The target is a thioredoxin domain-containing protein from Chloroflexota.

Target sequence: MIPDFTLPLFSGYEYAGQSEVKLSELRGKVVVLNFWASWCKPCEQEAAELQQAWEFYEPTGQVIFLGVDYVDTEPEARIYLQKFHITFANGPDMGTRISQLFRIQGVPETYFIDKTGVLRYVQVGPFTSVGQIQAQIDALLSE

Starting binder, a nanobody (VHH): EVQLVESGGGVVQPGGSLRLSCVASRITLGTNTMAWYRQTPGNQRDWLATISSNDRALYADSVKGRFTVSRDNAKNTVYLQMNSLRPEDTALYYCRDTTLGYWGQGTLVTVSS

A model of the two together, with the target as the first chain:
Amino acid sequence: MIPDFTLPLFSGYEYAGQSEVKLSELRGKVVVLNFWASWCKPCEQEAAELQQAWEFYEPTGQVIFLGVDYVDTEPEARIYLQKFHITFANGPDMGTRISQLFRIQGVPETYFIDKTGVLRYVQVGPFTSVGQIQAQIDALLSE
Amino acid sequence: EVQLVESGGGVVQPGGSLRLSCVASRITLGTNTMAWYRQTPGNQRDWLATISSNDRALYADSVKGRFTVSRDNAKNTVYLQMNSLRPEDTALYYCRDTTLGYWGQGTLVTVSS
């Protein structure tokens, strides 16, 4: 059972034109929840892969990527997002509340949540290929 | 200026086939994810197919098995091969560069007897 949360979103990184998103309101969609930070070198190793996967699945309307910026500042987070040309929704983990709810061990960590809100897979550490990300999403979409 | 231009639309009988083309200028498609959509009047654009830079494809259930997306990087072109066409496939068809966010102008497909 995964905890619900509300993620405030950086300006320019909104979801559906809204400045925040509540996880429970995303039922019907596969959610890829990525914890990252601008100071995290392994996060940089997967950033392009996450963006490529987002571009591949975003047209379907069935998949949402959410980036949760862990222990960071907004100016540094924005530099990171711009550097990797990220276009999916992103916002700060205020008071580390979301990372504490998920009990993350560090960054990056990526949580794959199915259309019914059930956690199905957790990746600890960076992805090394777009194919790894796609395989997880495809499995959840085929259900 | 960046342009995506669709072509190959027309009138066809049910069960027929058409191949749509999307040609790009001022950008190179070979490194980008491309998608096809269609739209009927009064409705939102519906996603049909996506093709990655590595030619991996994904299809909407409504067209899976009937439509095939492909690309020819030498011609800077993405194709949508449409087979077994049905009257409900009548729509304005658009290509989109999902990496850069550009849309084409659309090409009309009419399926009627």
């Amino acid at each position: 059972m995964i905890p619900d949360f509300t993620l405030p979103l950086f300006s320019g990184y909104e979801y559906a034109g809204q400045s925040e998103v509540k996880l429970s309101e995303l039922r019907g969609k596969v959610v890829v929840l990525n914890f990252w930070a601008s100071w995290c070198k392994p996060c940089e190793q997967e950033a392009a892969e996450l963006q490529q996967a987002w571009e591949f699945y975003e047209p379907t309307g069935q998949v949402i990527f959410l980036g949760v910026d862990y222990v960071d500042t907004e100016p540094e987070a924005r530099i990171y997002l711009q550097k990797f040309h990220i276009t999916f929704a992103n916002g700060p983990d205020m008071g580390t509340r979301i990372s504490q709810l998920f009990r993350i061990q560090g960054v990056p960590e990526t949580y794959f949540i199915d259309k019914t809100g059930v956690l199905r897979y957790v990746q600890v550490g960076p992805f090394t290929s777009v194919g790894q990300i796609q395989a997880q999403i495809d499995a959840l979409l085929s259900e | 200026e960046v342009q995506l231009v669709e072509s190959g639309g027309g009138v066809v009988q049910p069960g027929g086939s058409l191949r749509l083309s999307c040609v790009a200028s001022r950008i190179t498609l070979g490194t980008n994810t491309m998608a096809w959509y269609r739209q009927t009047p009064g409705n939102q654009r519906d996603w049909l197919a996506t093709i990655s830079s590595n030619d991996r494809a994904l299809y909407a259930d409504s067209v899976k098995g009937r439509f095939t997306v492909s690309r020819d990087n030498a011609k800077n072109t993405v194709y949508l091969q449409m087979n077994s066409l049905r009257p409900e496939d009548t729509a304005l068809y658009y290509c989109r560069d999902t990496t850069l966010g550009y849309w084409g102008q659309g090409t009309l497909v009419t399926v009627s007897s």

The site is helical, made up of target residues Glu55, Phe56, Tyr57, Glu58, Pro59, Thr60 and Gln134. Numbering runs sequentially along each chain, not by an antibody scheme. Every structure here, and every verdict on whether a swap changes binding, is computed rather than measured. Each variant is built from and compared with the parent, the best design so far.

## Variant 1: A57T and T98G

According to the prediction, the A57T/T98G variant binds far worse than the parent. In the binder's CDR3, Thr98 hydrogen-bonds to the backbone of target Glu55 and rests against target Pro59, whereas glycine only grazes Glu55. Binder Ala35 also loses Pro59, and binder Arg96 loses its salt bridge to target Glu58. New CDR2 hydrogen bonds to target Gln52 and Gln134 do not compensate. Binder position 57 stays peripheral, so T98G is the likelier cause, though it is not tested alone.

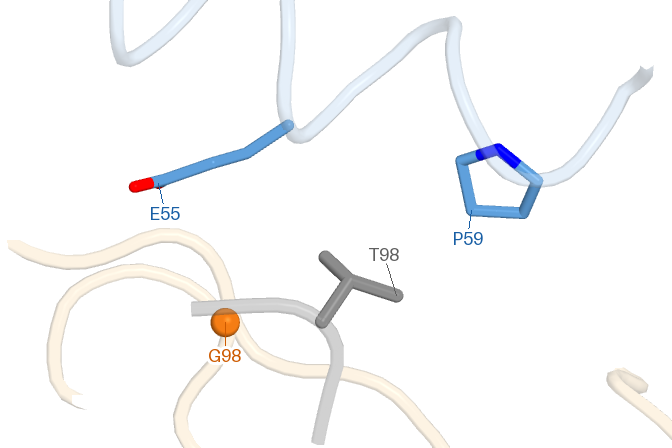
T98G beside target Glu55 and Pro59, with the old side chain in gray, the new residue in orange and target residues in blue. In every panel, a dashed line is a polar contact in that particular model; the text follows the consensus of the predictions, so the two can differ.

## Variant 2: L100N

With L100N, the binder appears in the model to bind about as tightly. Neither leucine nor asparagine makes a lasting target contact at this CDR3 position, which may be why the change in polarity matters little. The parent keeps Leu100.

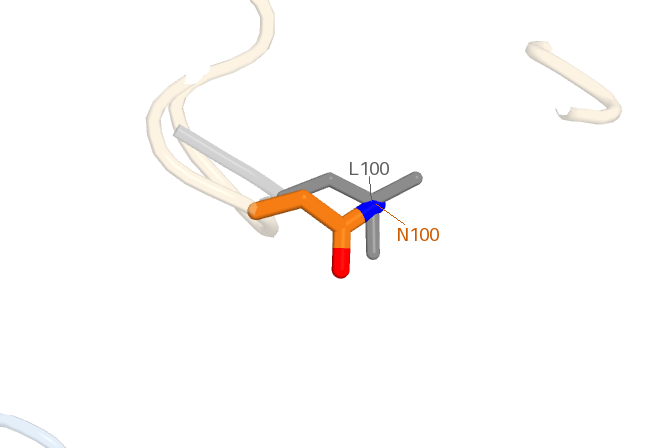
L100N, with no target residue near enough to draw.

## Variant 3: T50M and R56E

Given T50M and R56E, the binder is expected to bind far worse. In the parent's CDR2, Thr50 lies against target Phe56, while Arg56 hydrogen-bonds to target Gln134 and pairs with target Asp138. The variant cannot be placed reliably, so its contacts are unknown. Methionine may crowd the aromatic ring, and glutamate may repel Asp138.

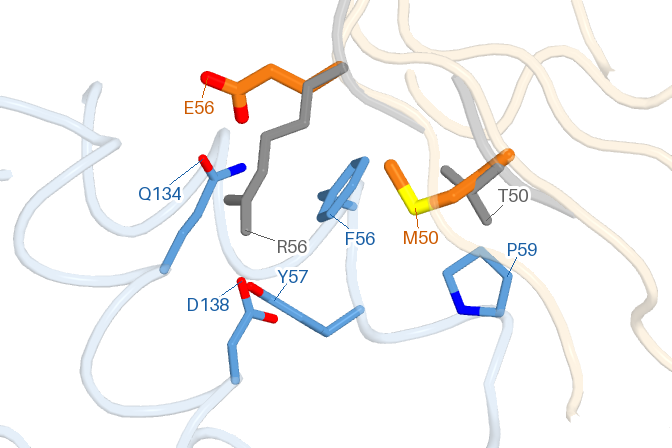
T50M and R56E laid onto the parent's pose, near target Phe56, Gln134 and Asp138.

## Variant 4: T33V

Here T33V keeps predicted binding about steady. In the binder's CDR1, valine touches target Glu55 and Phe56 just as threonine does. The two side chains share a branched shape, suggesting that shape matters more than the hydroxyl in this parent. The swap is not kept.

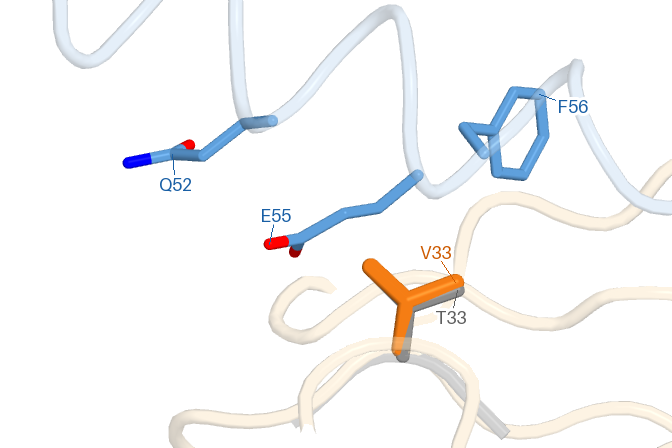
T33V beside target Gln52, Glu55 and Phe56.

## Variant 5: T33G and L58V

It would seem that T33G with L58V leaves computed affinity far lower. In the parent, Thr33 meets target Glu55 and Phe56, and CDR2 Leu58 covers target Phe56 and Tyr57. No dependable arrangement emerges for the variant. Both swaps shorten side chains around Phe56, so lost packing is plausible, but their effects cannot be separated.

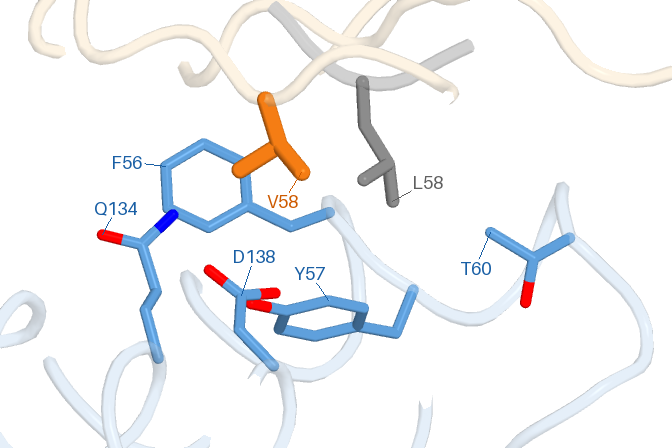
L58V with target Phe56, Tyr57 and Thr60 among the residues nearby.

## Variant 6: R56W and T99Y

The prediction has the R56W/T99Y variant binding worse than the parent. Binder Trp56 leans on target Phe56 and Gln134 but lacks arginine's hydrogen bond to Gln134 and salt bridge to target Asp138. In CDR3, binder Tyr99 still touches target Glu55 and reaches target His85 and Thr87, trading threonine's hydrogen bond to Glu55 for one to His85. The added aromatic surface apparently does not repay the lost polar contacts.

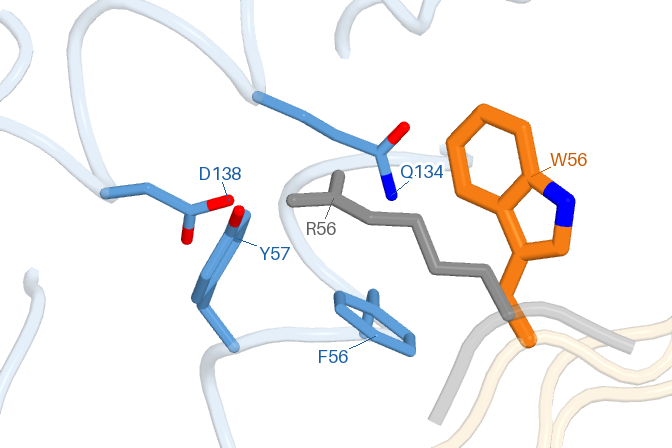
R56W beside target Phe56, Tyr57, Gln134 and Asp138.

## Variant 7: G30S and N32K

With G30S and N32K, the modelled binder appears to bind more tightly. Neither CDR1 position holds a steady contact with the target before or after, so the contacts do not explain the gain. Serine might restrain the loop, or lysine might suit the acidic site from a distance, but both ideas are conjecture. The two swaps are carried forward in the new parent.

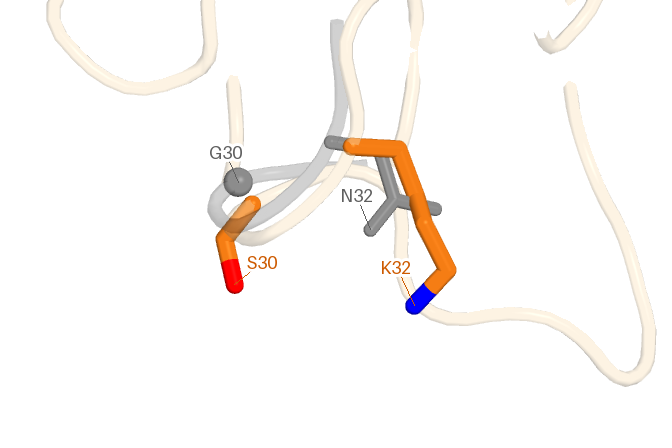
G30S and N32K, with no target residue within drawing range.

## Variant 8: T50L and R56G

If the binder is given T50L and R56G, it is predicted to bind far worse. In the current parent, Thr50 and Arg56 both touch target Phe56, and the arginine also meets target Gln134 and pairs with Asp138. The variant's placement is uncertain. Glycine cannot supply that reach or charge, and leucine may be too bulky for threonine's space.

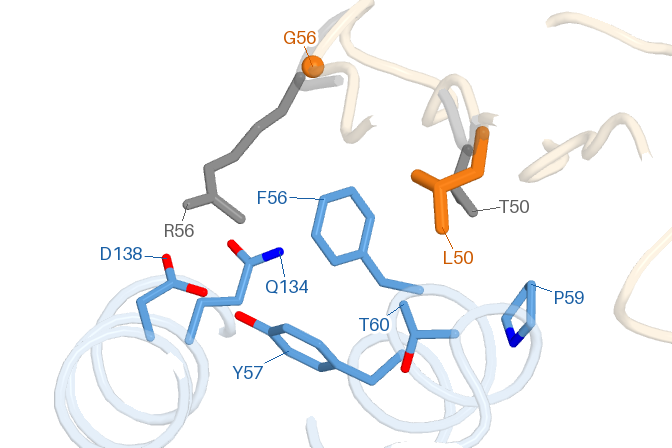
T50L and R56G near target Phe56, Pro59, Gln134 and Asp138.

## Variant 9: R96H and T99K

Here R96H and T99K sharply lower computed binding. The parent's Arg96 forms a salt bridge with target Glu58, and its Thr99 hydrogen-bonds to target Glu55. The variant has no trustworthy bound structure. Histidine, shorter and mostly neutral, is probably a poor substitute in the salt bridge. Adding lysine near the acidic patch does not rescue the pair and may carry its own cost.

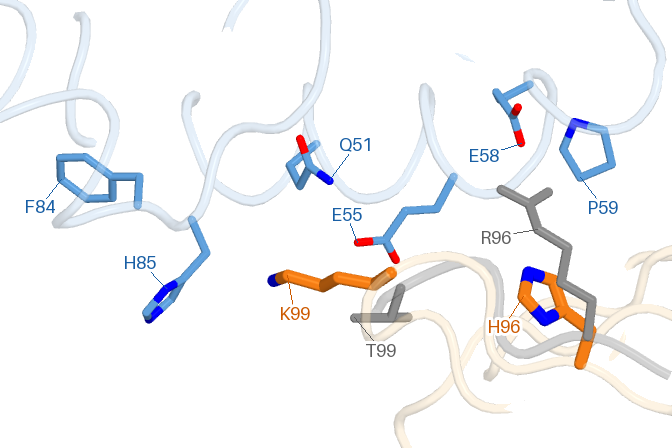
R96H and T99K near target Glu55, Glu58, Pro59 and His85.

## Variant 10: A35M and T50L

A35M with T50L would seem to leave predicted affinity far lower. The parent's small Ala35, in CDR1, sits against target Pro59, and its Thr50 against target Phe56. With both enlarged, the model finds no convincing fit, perhaps because the surfaces can no longer close together. Every variant that enlarges binder position 50 has fared badly, though always with a second swap present.

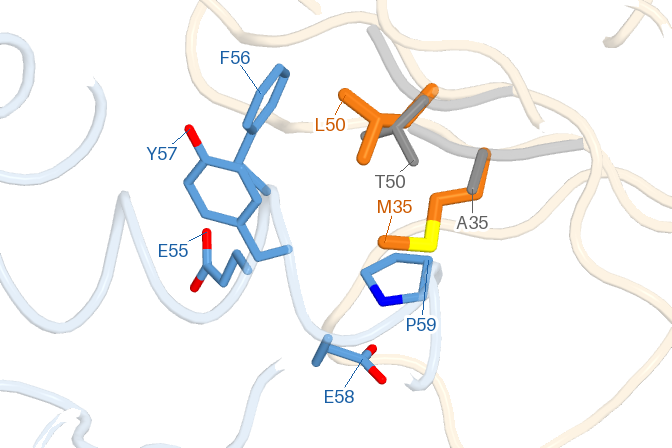
A35M and T50L overlaid on the parent's pose, beside target Glu55 through Pro59.

## Variant 11: R56K and T98F

By the prediction, the R56K/T98F variant binds worse than the parent. Binder Lys56 preserves the contacts with target Phe56 and Gln134 and the salt bridge to Asp138. Binder Phe98 touches target Glu55 and Glu58, but gives up threonine's backbone hydrogen bond and its contact with Pro59.

Elsewhere, binder Ala35, Arg96 and Thr99 lose contacts with target Pro59, Glu58 and Glu55 respectively, while CDR2 gains hydrogen bonds to target Gln52 and Gln134. The resemblance to variant 1 suggests that a size mismatch at binder position 98 shifts the interface, although a cost from lysine is not excluded.

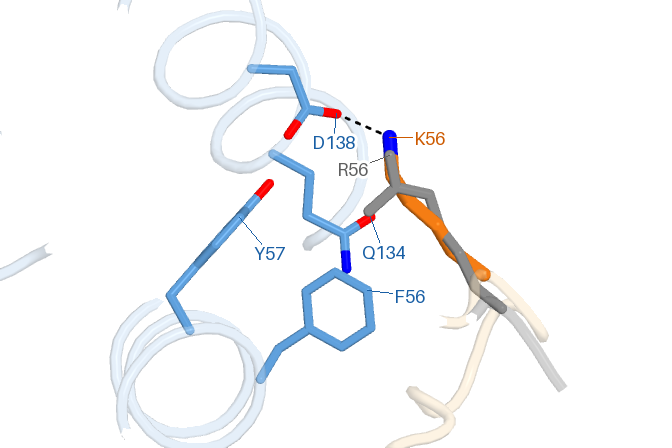
R56K beside target Phe56, Tyr57, Gln134 and Asp138.

## Variant 12: R56K and T99D

With R56K and T99D, the binder appears in the calculation to bind far less tightly. No reliable complex is available to inspect. Aspartate replaces the binder hydroxyl that hydrogen-bonds to target Glu55 with a negative charge, which could repel it. Lysine can keep arginine's salt bridge to target Asp138, as variant 11 shows, but neither swap is isolated.

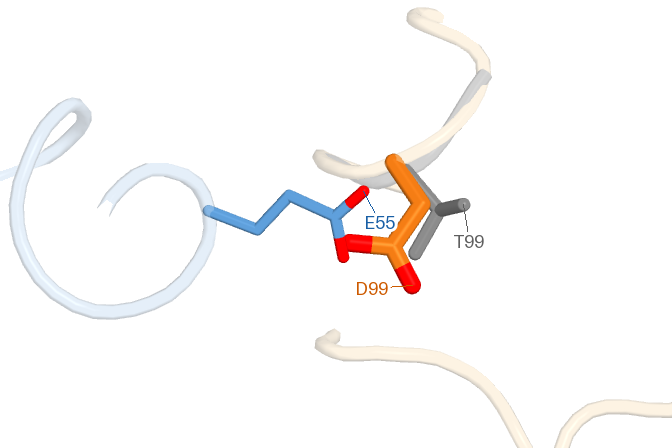
T99D laid onto the parent's pose, next to target Glu55.

## Variant 13: T98V

Given T98V, the binder is expected to bind better. Valine gives up threonine's hydrogen bond to the backbone of target Glu55, but nestles against both Glu55 and Pro59. Binder Thr33 meanwhile gains a hydrogen bond to Glu55.

This single swap shows that the hydroxyl at binder position 98 is dispensable in the model. Alongside the glycine and phenylalanine variants, it suggests that a compact, branched side chain fits best, with a nonpolar one suiting the proline ring. T98V joins the parent.

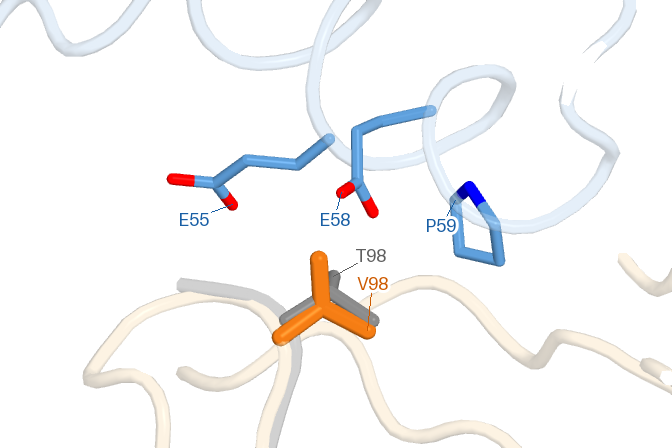
T98V beside target Glu55, Glu58 and Pro59.

## Variant 14: S52T and R96E

Here S52T and R96E greatly lower predicted binding. The parent's Ser52, in CDR2, touches target Phe56, and its Arg96 pairs with target Glu58. The variant settles into no clear position. Reversing the charge would set two carboxylates against each other, a likely penalty, though threonine's extra methyl might also crowd Phe56.

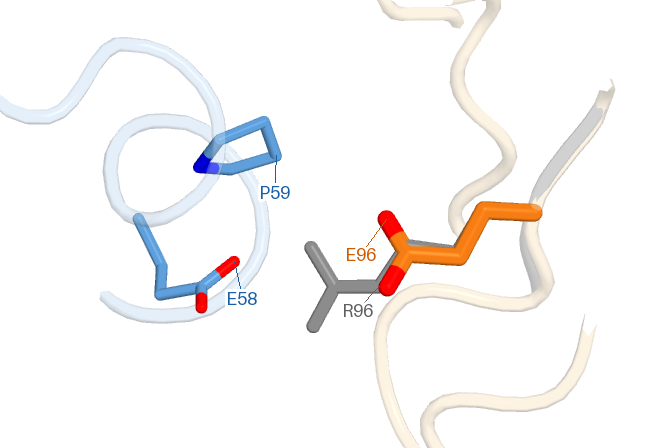
R96E superimposed on the parent's pose, near target Glu58 and Pro59.

## Variant 15: L29I and A57T

It would seem that L29I and A57T leave modelled affinity about where it was. Binder position 29, in CDR1, has no persistent target contact with either side chain, and position 57, in CDR2, only brushes target Phe56. Tolerance of A57T here supports the suspicion that T98G drives the loss in variant 1. Neither swap is kept.

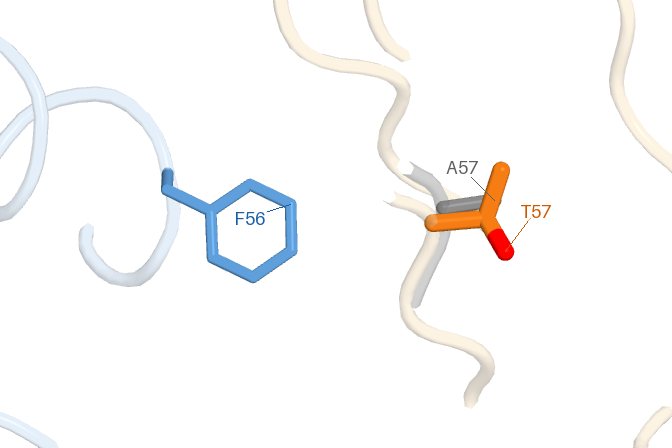
A57T near target Phe56.

## The resulting design

The best design carries G30S, N32K and T98V. It is predicted to bind far better than the start, and its interface is modelled with confidence.

Final sequence: EVQLVESGGGVVQPGGSLRLSCVASRITLSTKTMAWYRQTPGNQRDWLATISSNDRALYADSVKGRFTVSRDNAKNTVYLQMNSLRPEDTALYYCRDVTLGYWGQGTLVTVSS

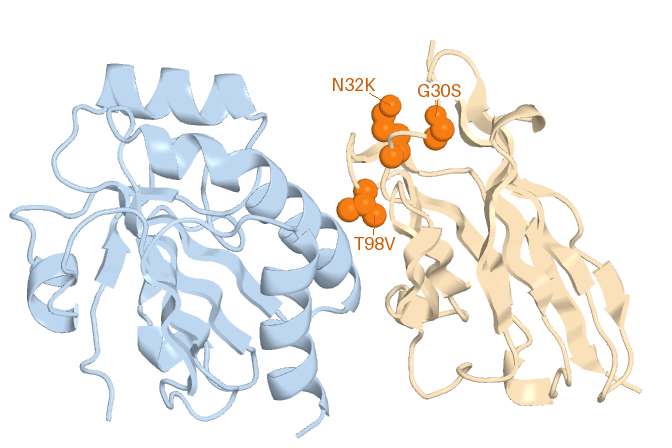
The whole final complex, with the target in pale blue, the binder in pale orange and side chains that differ from the start as orange spheres.

## What the target wants

The predictions favor close packing around target Phe56 and Pro59. The binder's small Thr50 and Ser52 and its larger Leu58 meet Phe56. Binder Ala35, Val98 and the untested framework aromatics Tyr37 and Trp47 surround Pro59. The clearest single preference is for compact, nonpolar valine at position 98.

Around this core, they favor partners for the target's polar groups: binder Arg96 for target Glu58, and small hydrogen-bond donors, binder Thr33 and Thr99, for target Glu55, though valine is tolerated at 33 in the starting design. Binder Arg56 reaches target Phe56 and Gln134, but its earlier salt bridge to Asp138 is absent from the final model. Binder Ser30 and Lys32 are favored together, without steady contact.

The predictions argue against acidic residues at binder positions 56, 96 and 99, added bulk at 35, 50 and 98, and glycine in place of contacting side chains. These cautions all come from paired swaps, so each remains an inference.